Researcher: What kind of surface does this 84-residue minibinder cover on its target, an archaeal DUF309 domain-containing protein?

The target sequence is: MPQPKARELSQDEMNLLEEGLEEFDNGRYWHAHESWEDLWNSLKRRFAPPEEVLLVQGMIQTSALLLHYENKNHRGVTSQWEKLYPKLQDWGVAWGLDIATHLTAIETFAADVNLWSKDPRGHLFPRA

The starting binder is: MSEAEREYQELKREALEDLRTDPDLDTPELRRLAAVVEEYQARIDSGEYGDEVEDMFADALYDLSQAIYLFRYGREEAERRRAQ

The two are predicted to dock like this:
């Protein structure tokens, strides 16, 4: 299956993406979720391709997963992983972000819910 | 009301308004997704708490919102093709 290609974001949408990335990279996962939800709504208002809307939703869910991981919430991590995987699995690069590498890293947290041995704050959202 | 609860109630209100105002959205699948949202709302209202119930409520809300979007996107694409 060919990888989807993300179309250019508007400047306002790029600002929302980058605001969420800054929050994410600083471990403020709830704030990242809020910025990316605004992006998600902007994409929906302009009828962006559904795979891009799902991509943003999946990114939001990776921040929710890491928040649950910090709280040692096994069910929260597992549930978010199951929902986000099909949204992200076909992407490579989008909007200057390495989605595939990000997904691989998130999987390692999802696999670690019996040990809680990782530090989510060491994971930065990979740039392409 | 927590920030998360306020956000989920806003998402719910928006989705239900869409269902009420767009008659093309009156489909068995969207009715089923809306019913799942209402089921988790009722469990929360009855005093059932915890991360599992909140996660399932949020999941149901996002599933409903995404399904509404996919329907509208497909309808817009079909209308665009007919206009050509």
């Amino acid at each position: 299956m060919p990888q989807p290609k993300a179309r250019e974001l508007s400047q306002d949408e790029m600002n929302l993406l980058e605001e969420g990335l800054e929050e994410f990279d600083n471990g403020r996962y709830w704030h990242a979720h809020e910025s990316w939800e605004d992006l998600w709504n902007s994409l929906k208002r302009r009828f962006a391709p559904p795979e891009e809307v799902l991509l943003v939703q999946g990114m939001i869910q990776t921040s929710a997963l890491l928040l649950h991981y910090e709280n040692k919430n096994h069910r929260g991590v597992t549930s978010q992983w199951e929902k986000l995987y099909p949204k992200l699995q076909d992407w490579g690069v989008a909007w200057g972000l390495d989605i595939a590498t990000h997904l691989t890293a998130i999987e390692t947290f999802a696999a670690d819910v019996n040990l809680w041995s990782k530090d989510p704050r060491g994971h930065l959202f990979p740039r392409a | 009301m927590s920030e998360a609860e306020r956000e989920y109630q806003e998402l719910k209100r928006e989705a239900l308004e869409d269902l009420r105002t767009d008659p093309d959205l009156d489909t068995p699948e969207l009715r089923r997704l809306a019913a799942v949202v209402e089921e988790y709302q009722a469990r929360i209202d009855s005093g059932e708490y915890g991360d599992e119930v909140e996660d399932m409520f949020a999941d149901a809300l996002y599933d409903l919102s995404q399904a509404i979007y996919l329907f509208r996107y497909g309808r817009e694409e079909a209308e665009r093709r007919r206009a050509q």

Modeller: It covers a mostly helical face. Target W30 and W40 flank an acidic patch of E34, E37 and D38. At one end is a loop carrying F47, P49 and P50, and toward the other lie the polar H68, N73, Q80 and K83. Binder helix 3 makes most of the contacts, while helix 1 lies by the acidic patch. All structures and changes in binding here are computed predictions, with nothing measured.

Researcher: With the starting binder as the working design, what does Y73→I in helix 3 do?

Modeller: Predicted binding is greatly reduced. Binder Y73 rests against target F47, P49 and P50, and with isoleucine the binder cannot be placed reliably. Aromatic rings stack well against proline and phenylalanine, so a shorter, branched side chain probably covers this loop poorly.

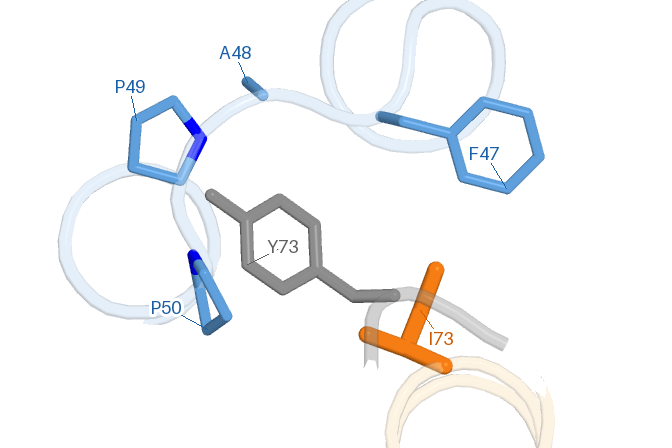
Y73→I beside target F47, A48, P49 and P50, with the old side chain gray, the new one orange and target residues blue. Dashes in these pictures mark polar contacts in a single prediction; the discussion ignores those that don't recur across predictions.

Researcher: And D59→E, earlier in that helix?

Modeller: Predicted binding is essentially unchanged. Binder D59 forms a salt bridge with target K83. The longer glutamate still touches K83 but trades the bridge for hydrogen bonds to target Q61 and Q80, apparently an even exchange. D59 stays.

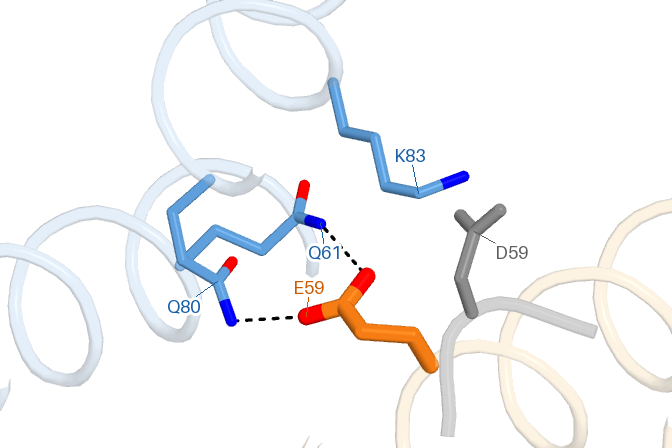
D59→E with target Q61, Q80 and K83.

Researcher: What about E3→R/D59→L/Y73→A?

Modeller: It scores far below the working design. Originally, binder E3 in helix 1 hydrogen-bonds to target W30, D59 pairs with target K83, and Y73 covers the loop. The new complex is too uncertain to give contacts. Losing the Y73 ring is a plausible cause, given the isoleucine result, but the other edits may contribute.

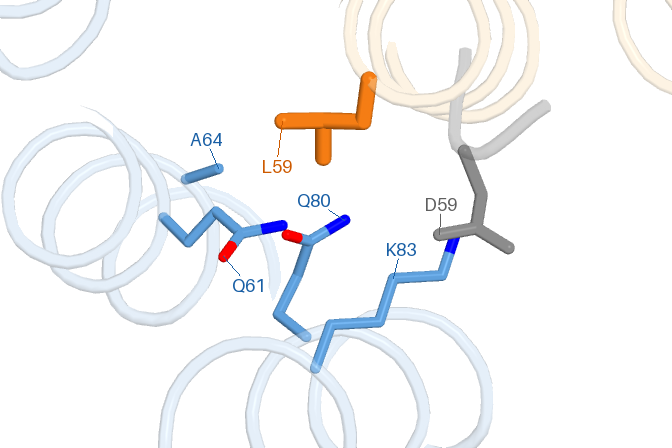
D59→L with target Q61, A64, Q80 and K83.

Researcher: How does A4→L/D59→Y fare?

Modeller: The modelled interface deteriorates. Binder A4 sits against target W30 and D59 against target K83, and no dependable arrangement emerges once both are enlarged. Crowding or the missing negative charge could be responsible.

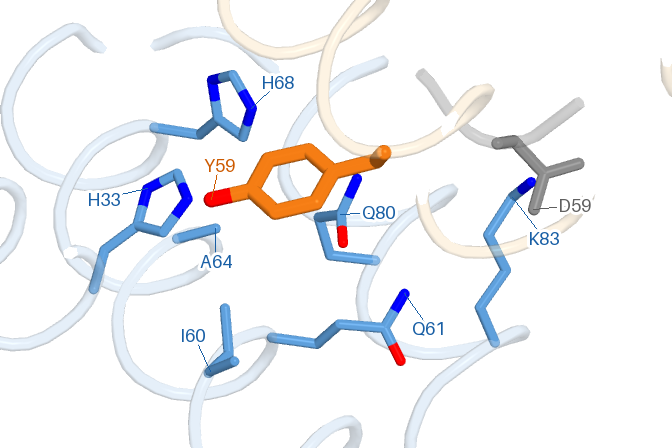
D59→Y among target residues including Q61, H68, Q80 and K83.

Researcher: What happens with E7→K/L70→M?

Modeller: It scores about level with the working design. Binder E7 hydrogen-bonds to target H33 and touches W30, but lies near the like charges of E34 and E37. Lysine gains a salt bridge to E37 while giving up H33 and W30, which may cancel out. Binder M70 meets target P50 as leucine does. Neither edit is kept.

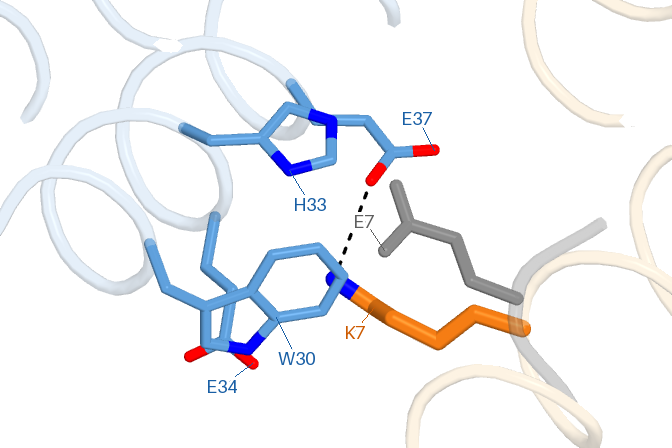
E7→K with target W30, H33, E34 and E37.

Researcher: And E52→L, near the start of helix 3?

Modeller: Predicted binding hardly moves. Binder E52 has a salt bridge to target R75, whereas leucine only grazes target N73 and G76. Elsewhere, binder D59 gains a hydrogen bond to target Q61. Either that compensates or the bridge is worth little. E52 remains.

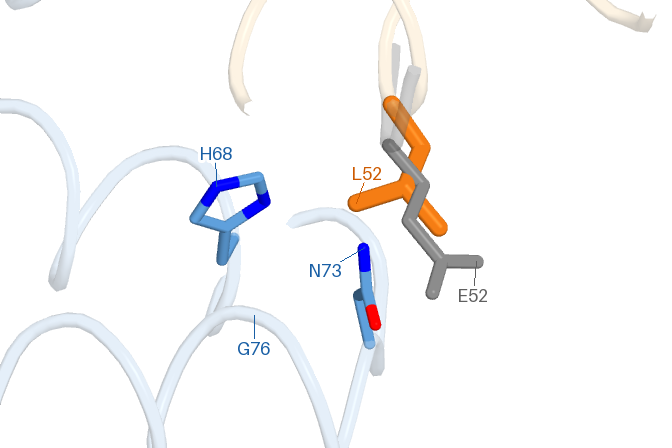
E52→L with target H68, N73 and G76, the old binder laid onto the new pose.

Researcher: What comes of A4→S/D55→V/Y69→F?

Modeller: The modelled interface holds steady. Binder position 4 exchanges contact with target W30 for a hydrogen bond to E34. Binder V55 replaces a hydrogen bond to target H68 with nonpolar contact on H68 and W30. Binder F69 keeps the tyrosine's ring contacts but loses its bond to the target A48 backbone. Gains could be masking losses, and none of these edits is retained.

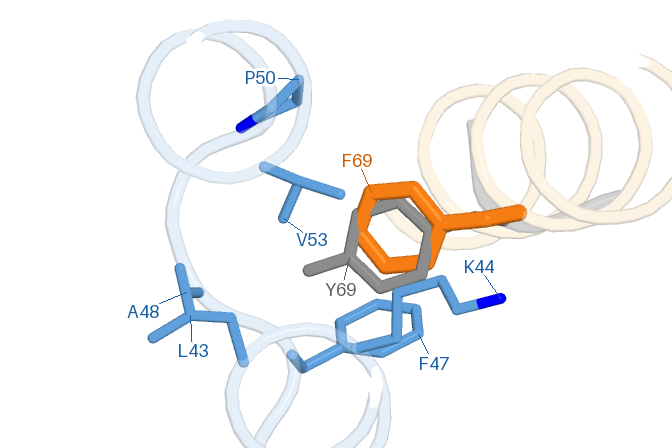
Y69→F with target L43, K44, F47, A48, P50 and V53.

Researcher: What about E7→R/D51→E/Y62→F?

Modeller: The modelled interface improves greatly, and this becomes the working design. Binder R7 replaces a repelling charge with salt bridges to target E37 and D38 and a hydrogen bond to the E34 backbone. Binder position 51 loses its hydrogen bond to target N73 and merely brushes L67. Without the hydroxyl that bonds to target H33, binder F62 lies against H33, E37 and W40. Matching the acidic patch plausibly helps, but the earlier design with K7 shows no gain, and no single edit can take the credit.

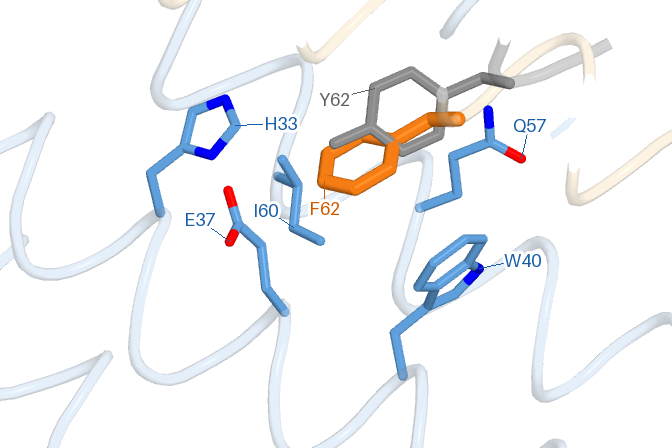
Y62→F with target H33, E37, W40, Q57 and I60.

Researcher: From there, what does D55→E do?

Modeller: Predicted binding is improved, and the edit is carried forward. Binder D55 now only skims target L67 and H68. Glutamate reaches in among target W30, A64, L67 and H68 and hydrogen-bonds to H33, while binder E52 gains hydrogen bonds to target H68 and N71. The extra methylene seems to fill the space while bringing the carboxylate within reach of a histidine.

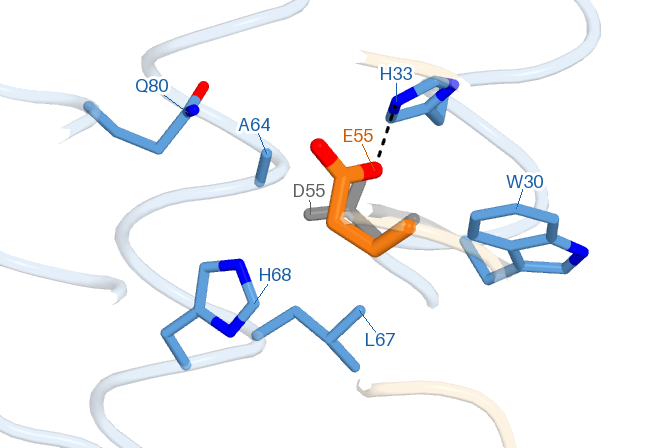
D55→E with target W30, H33, A64, L67, H68 and Q80.

Researcher: And R7→K/M56→H?

Modeller: This scores much like the working design, which stays as it is. Binder R7 pairs with target E37 here, and lysine pairs with E37 and D38, suggesting that either positive side chain can serve. Binder H56 sits more fully against target H68 than methionine does, with no evident benefit.

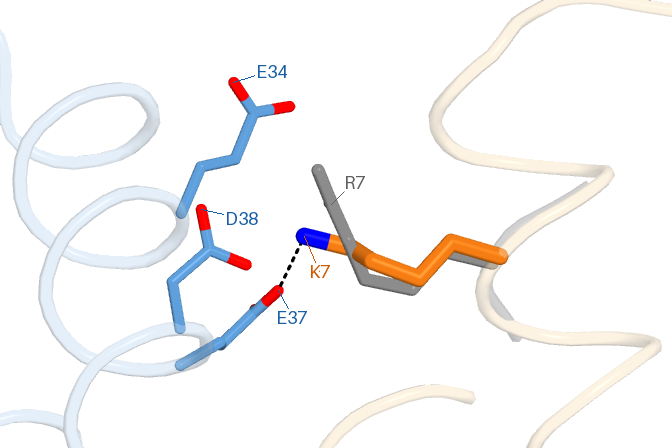
R7→K with target E34, E37 and D38.

Researcher: How does E51→D compare?

Modeller: Predicted binding is about the same, so E51 stays. The binder's glutamate is in marginal contact with target W30 and L67, and aspartate has no lasting partner. This reversal suggests that the earlier large gain owes more to binder position 7, 62 or both.

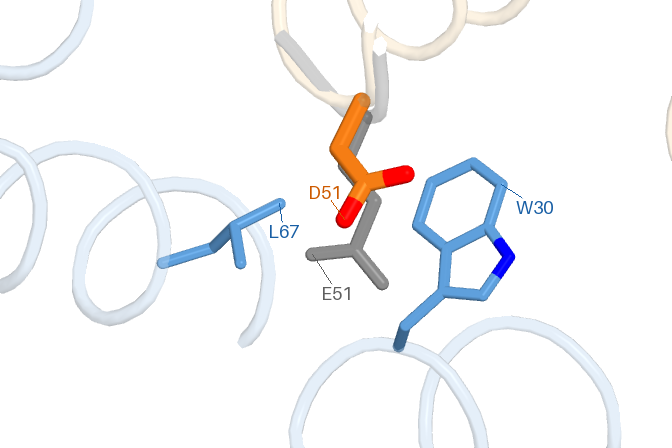
E51→D with target W30 and L67.

Researcher: What does Y73→I do in this background?

Modeller: The modelled interface deteriorates sharply. Binder I73 still reaches target F47 and P50 but misses P49. Binder L70 also loses target P50, and binder D63 its hydrogen bond to target Q57. The broad ring appears to help seat this whole stretch of helix 3.

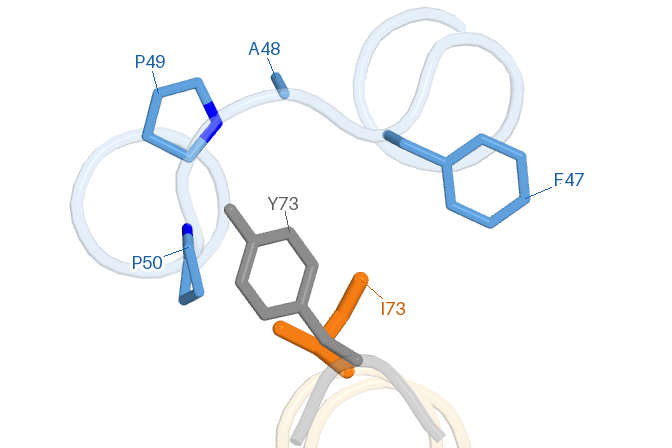
Y73→I with target F47, A48, P49 and P50.

Researcher: What about D18→F/F62→I/Q66→I?

Modeller: There is no appreciable change in predicted binding, and nothing is kept. Binder position 18 has no stable target contact either way. Binder I62 retains target E37 and W40 but exchanges H33 and I60 for Q57. Binder I66 gives up a hydrogen bond to target W40 and nestles against W40, V53, L54 and Q57. The two isoleucines may offset each other.

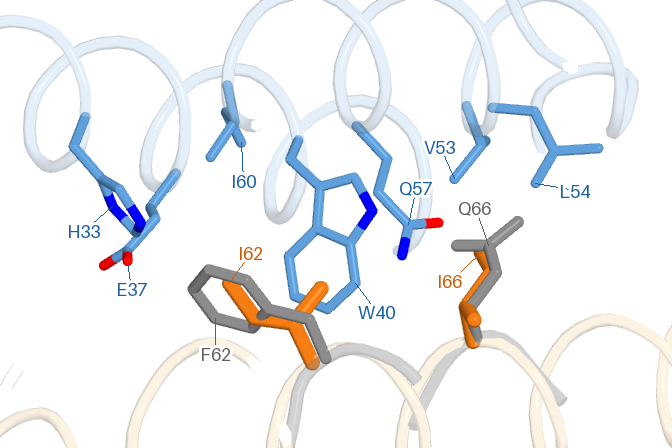
Q66→I/F62→I with target H33, E37, W40, V53, L54, Q57 and I60.

Researcher: And Y69→F alone?

Modeller: It scores on a par with the working design. Both rings contact target K44, F47 and V53, and phenylalanine adds P50 while losing the hydrogen bond to the A48 backbone. The hydroxyl therefore looks dispensable, though binder Y69 is retained.

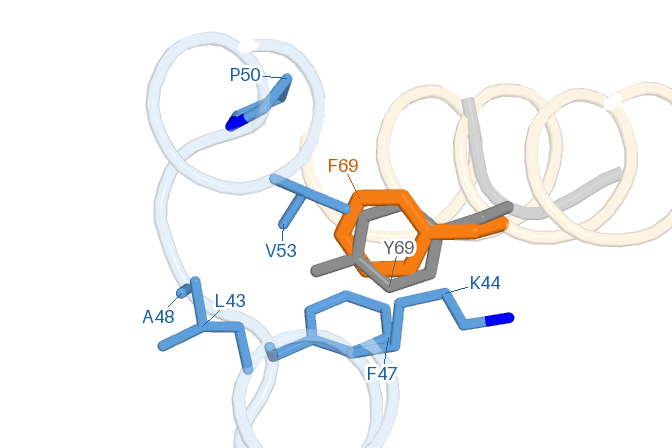
Y69→F with target L43, K44, F47, A48, P50 and V53.

Researcher: What happens with R7→E/Y8→F in helix 1?

Modeller: Predicted binding is reduced. Binder position 7 goes from a salt bridge with target E37 to a like charge beside E37 and D38. Binder F8 still touches target W30 and E37 but lacks tyrosine's hydrogen bond to E37. Both edits remove a partner for the acidic patch, so either could account for the drop.

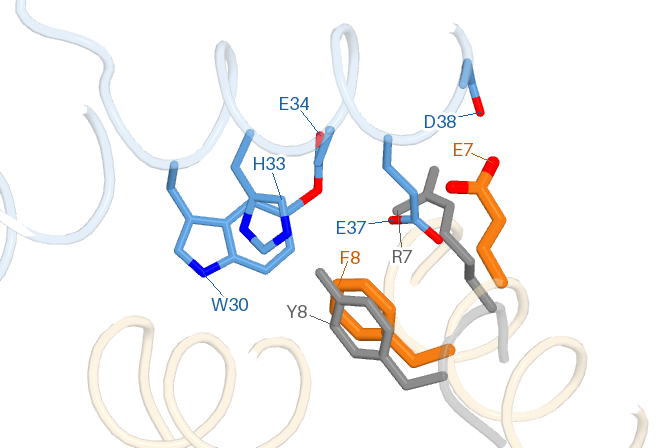
R7→E/Y8→F with target W30, H33, E34, E37 and D38.

Researcher: How about E76→R, late in helix 3?

Modeller: The modelled interface is neither better nor worse, and E76 stays. Either binder side chain leans on target F47, so charge seems to matter little here.

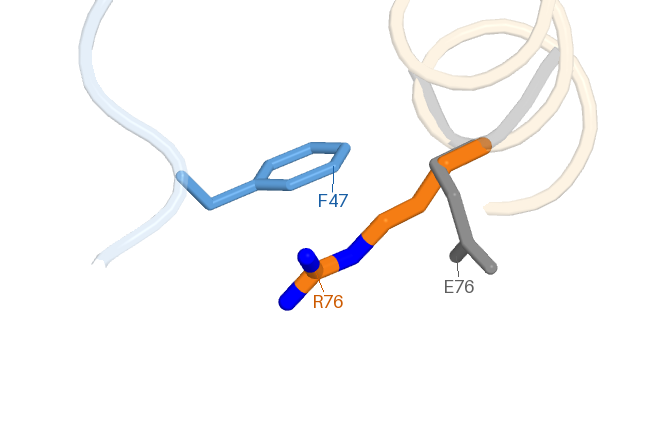
E76→R with target F47.

Researcher: What comes of E54→S/Q66→I?

Modeller: It scores above the working design and replaces it. Binder S54 touches target W30 as glutamate does. Binder I66 loses glutamine's hydrogen bond to target W40 but adds V53 to its contacts with L54 and Q57. Elsewhere, binder R7 gains a salt bridge to target E34, and binder D63 loses its bond to Q57. Isoleucine plausibly suits the nonpolar V53 and L54, but the earlier design containing it shows no gain, so serine or the retained F62 may matter too.

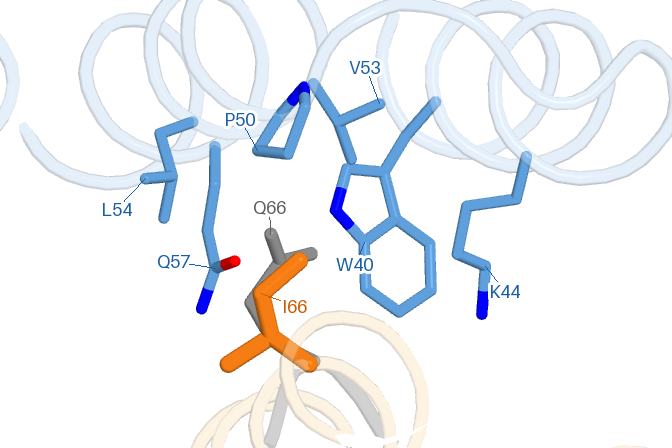
Q66→I with target W40, K44, P50, V53, L54 and Q57.

Researcher: And Y8→F/E55→D?

Modeller: That design scores below the working design. Binder F8 keeps target W30 but loses E37. The shorter binder D55 hydrogen-bonds to target H68 and Q80 but no longer reaches W30 or A64. This fits the earlier preference for glutamate, although the missing Y8 hydroxyl may also count.

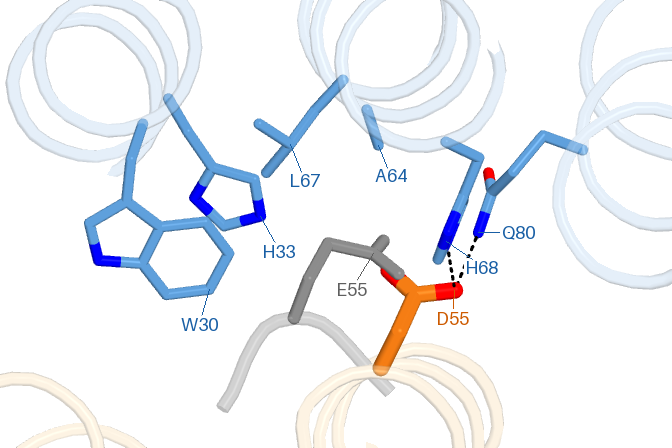
E55→D with target W30, H33, A64, L67, H68 and Q80.

Researcher: What does E55→K do?

Modeller: The modelled interface deteriorates. Binder K55 lies along target W30, L67 and H68 but loses A64 and the hydrogen bond to H68, and binder R7 loses its bridge to target E34. Length alone seems insufficient: glutamate can also accept a hydrogen bond from histidine, which charged lysine cannot.

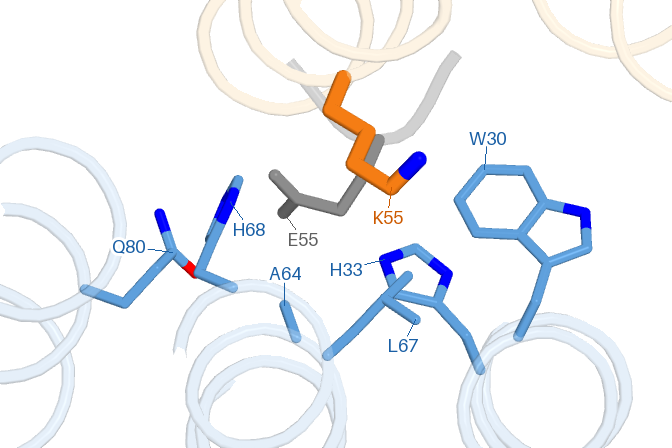
E55→K with target W30, H33, A64, L67, H68 and Q80.

Researcher: Which design is best overall?

Modeller: The one carrying E7→R/D51→E/E54→S/D55→E/Y62→F/Q66→I. It scores far above the starting binder, and its interface is predicted with confidence.

Its sequence is: MSEAERRYQELKREALEDLRTDPDLDTPELRRLAAVVEEYQARIDSGEYGEEVSEMFADALFDLSIAIYLFRYGREEAERRRAQ

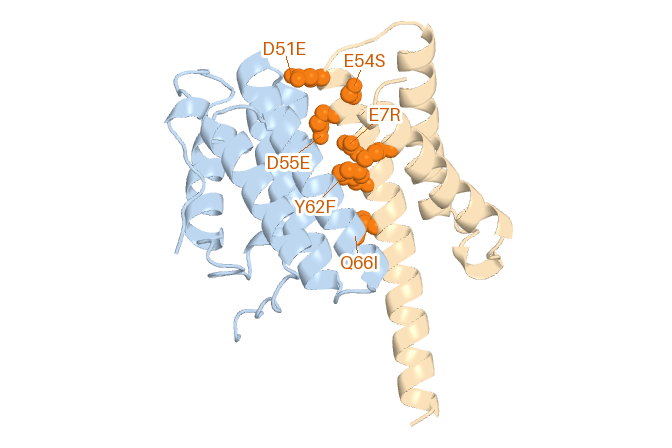
The whole final complex, with the target pale blue, the binder pale orange and side chains that differ from the start as orange spheres.

Researcher: So what does this target want from a binder?

Modeller: The predictions most clearly favor tyrosine at binder position 73, spread over the target's F47, P49 and P50, and glutamate at binder 55, reaching target W30, A64 and H68. Single edits support both.

From combined edits, they favor a positive side chain at binder 7 and tyrosine at 8, facing the acidic patch. They also lean toward nonpolar side chains at binder 62 and 66, against target W40, V53 and L54, together with serine at binder 54. Either tyrosine or phenylalanine serves at binder 69, and either acid at 59, near target K83. Binder 51 and 76 tolerate the substitutions tried.

The predictions argue against small or branched replacements for binder Y73, and against aspartate or lysine in place of E55. Less certainly, they disfavor an acid at binder 7, removing the Y8 hydroxyl, and bulky uncharged residues at 4 or 59.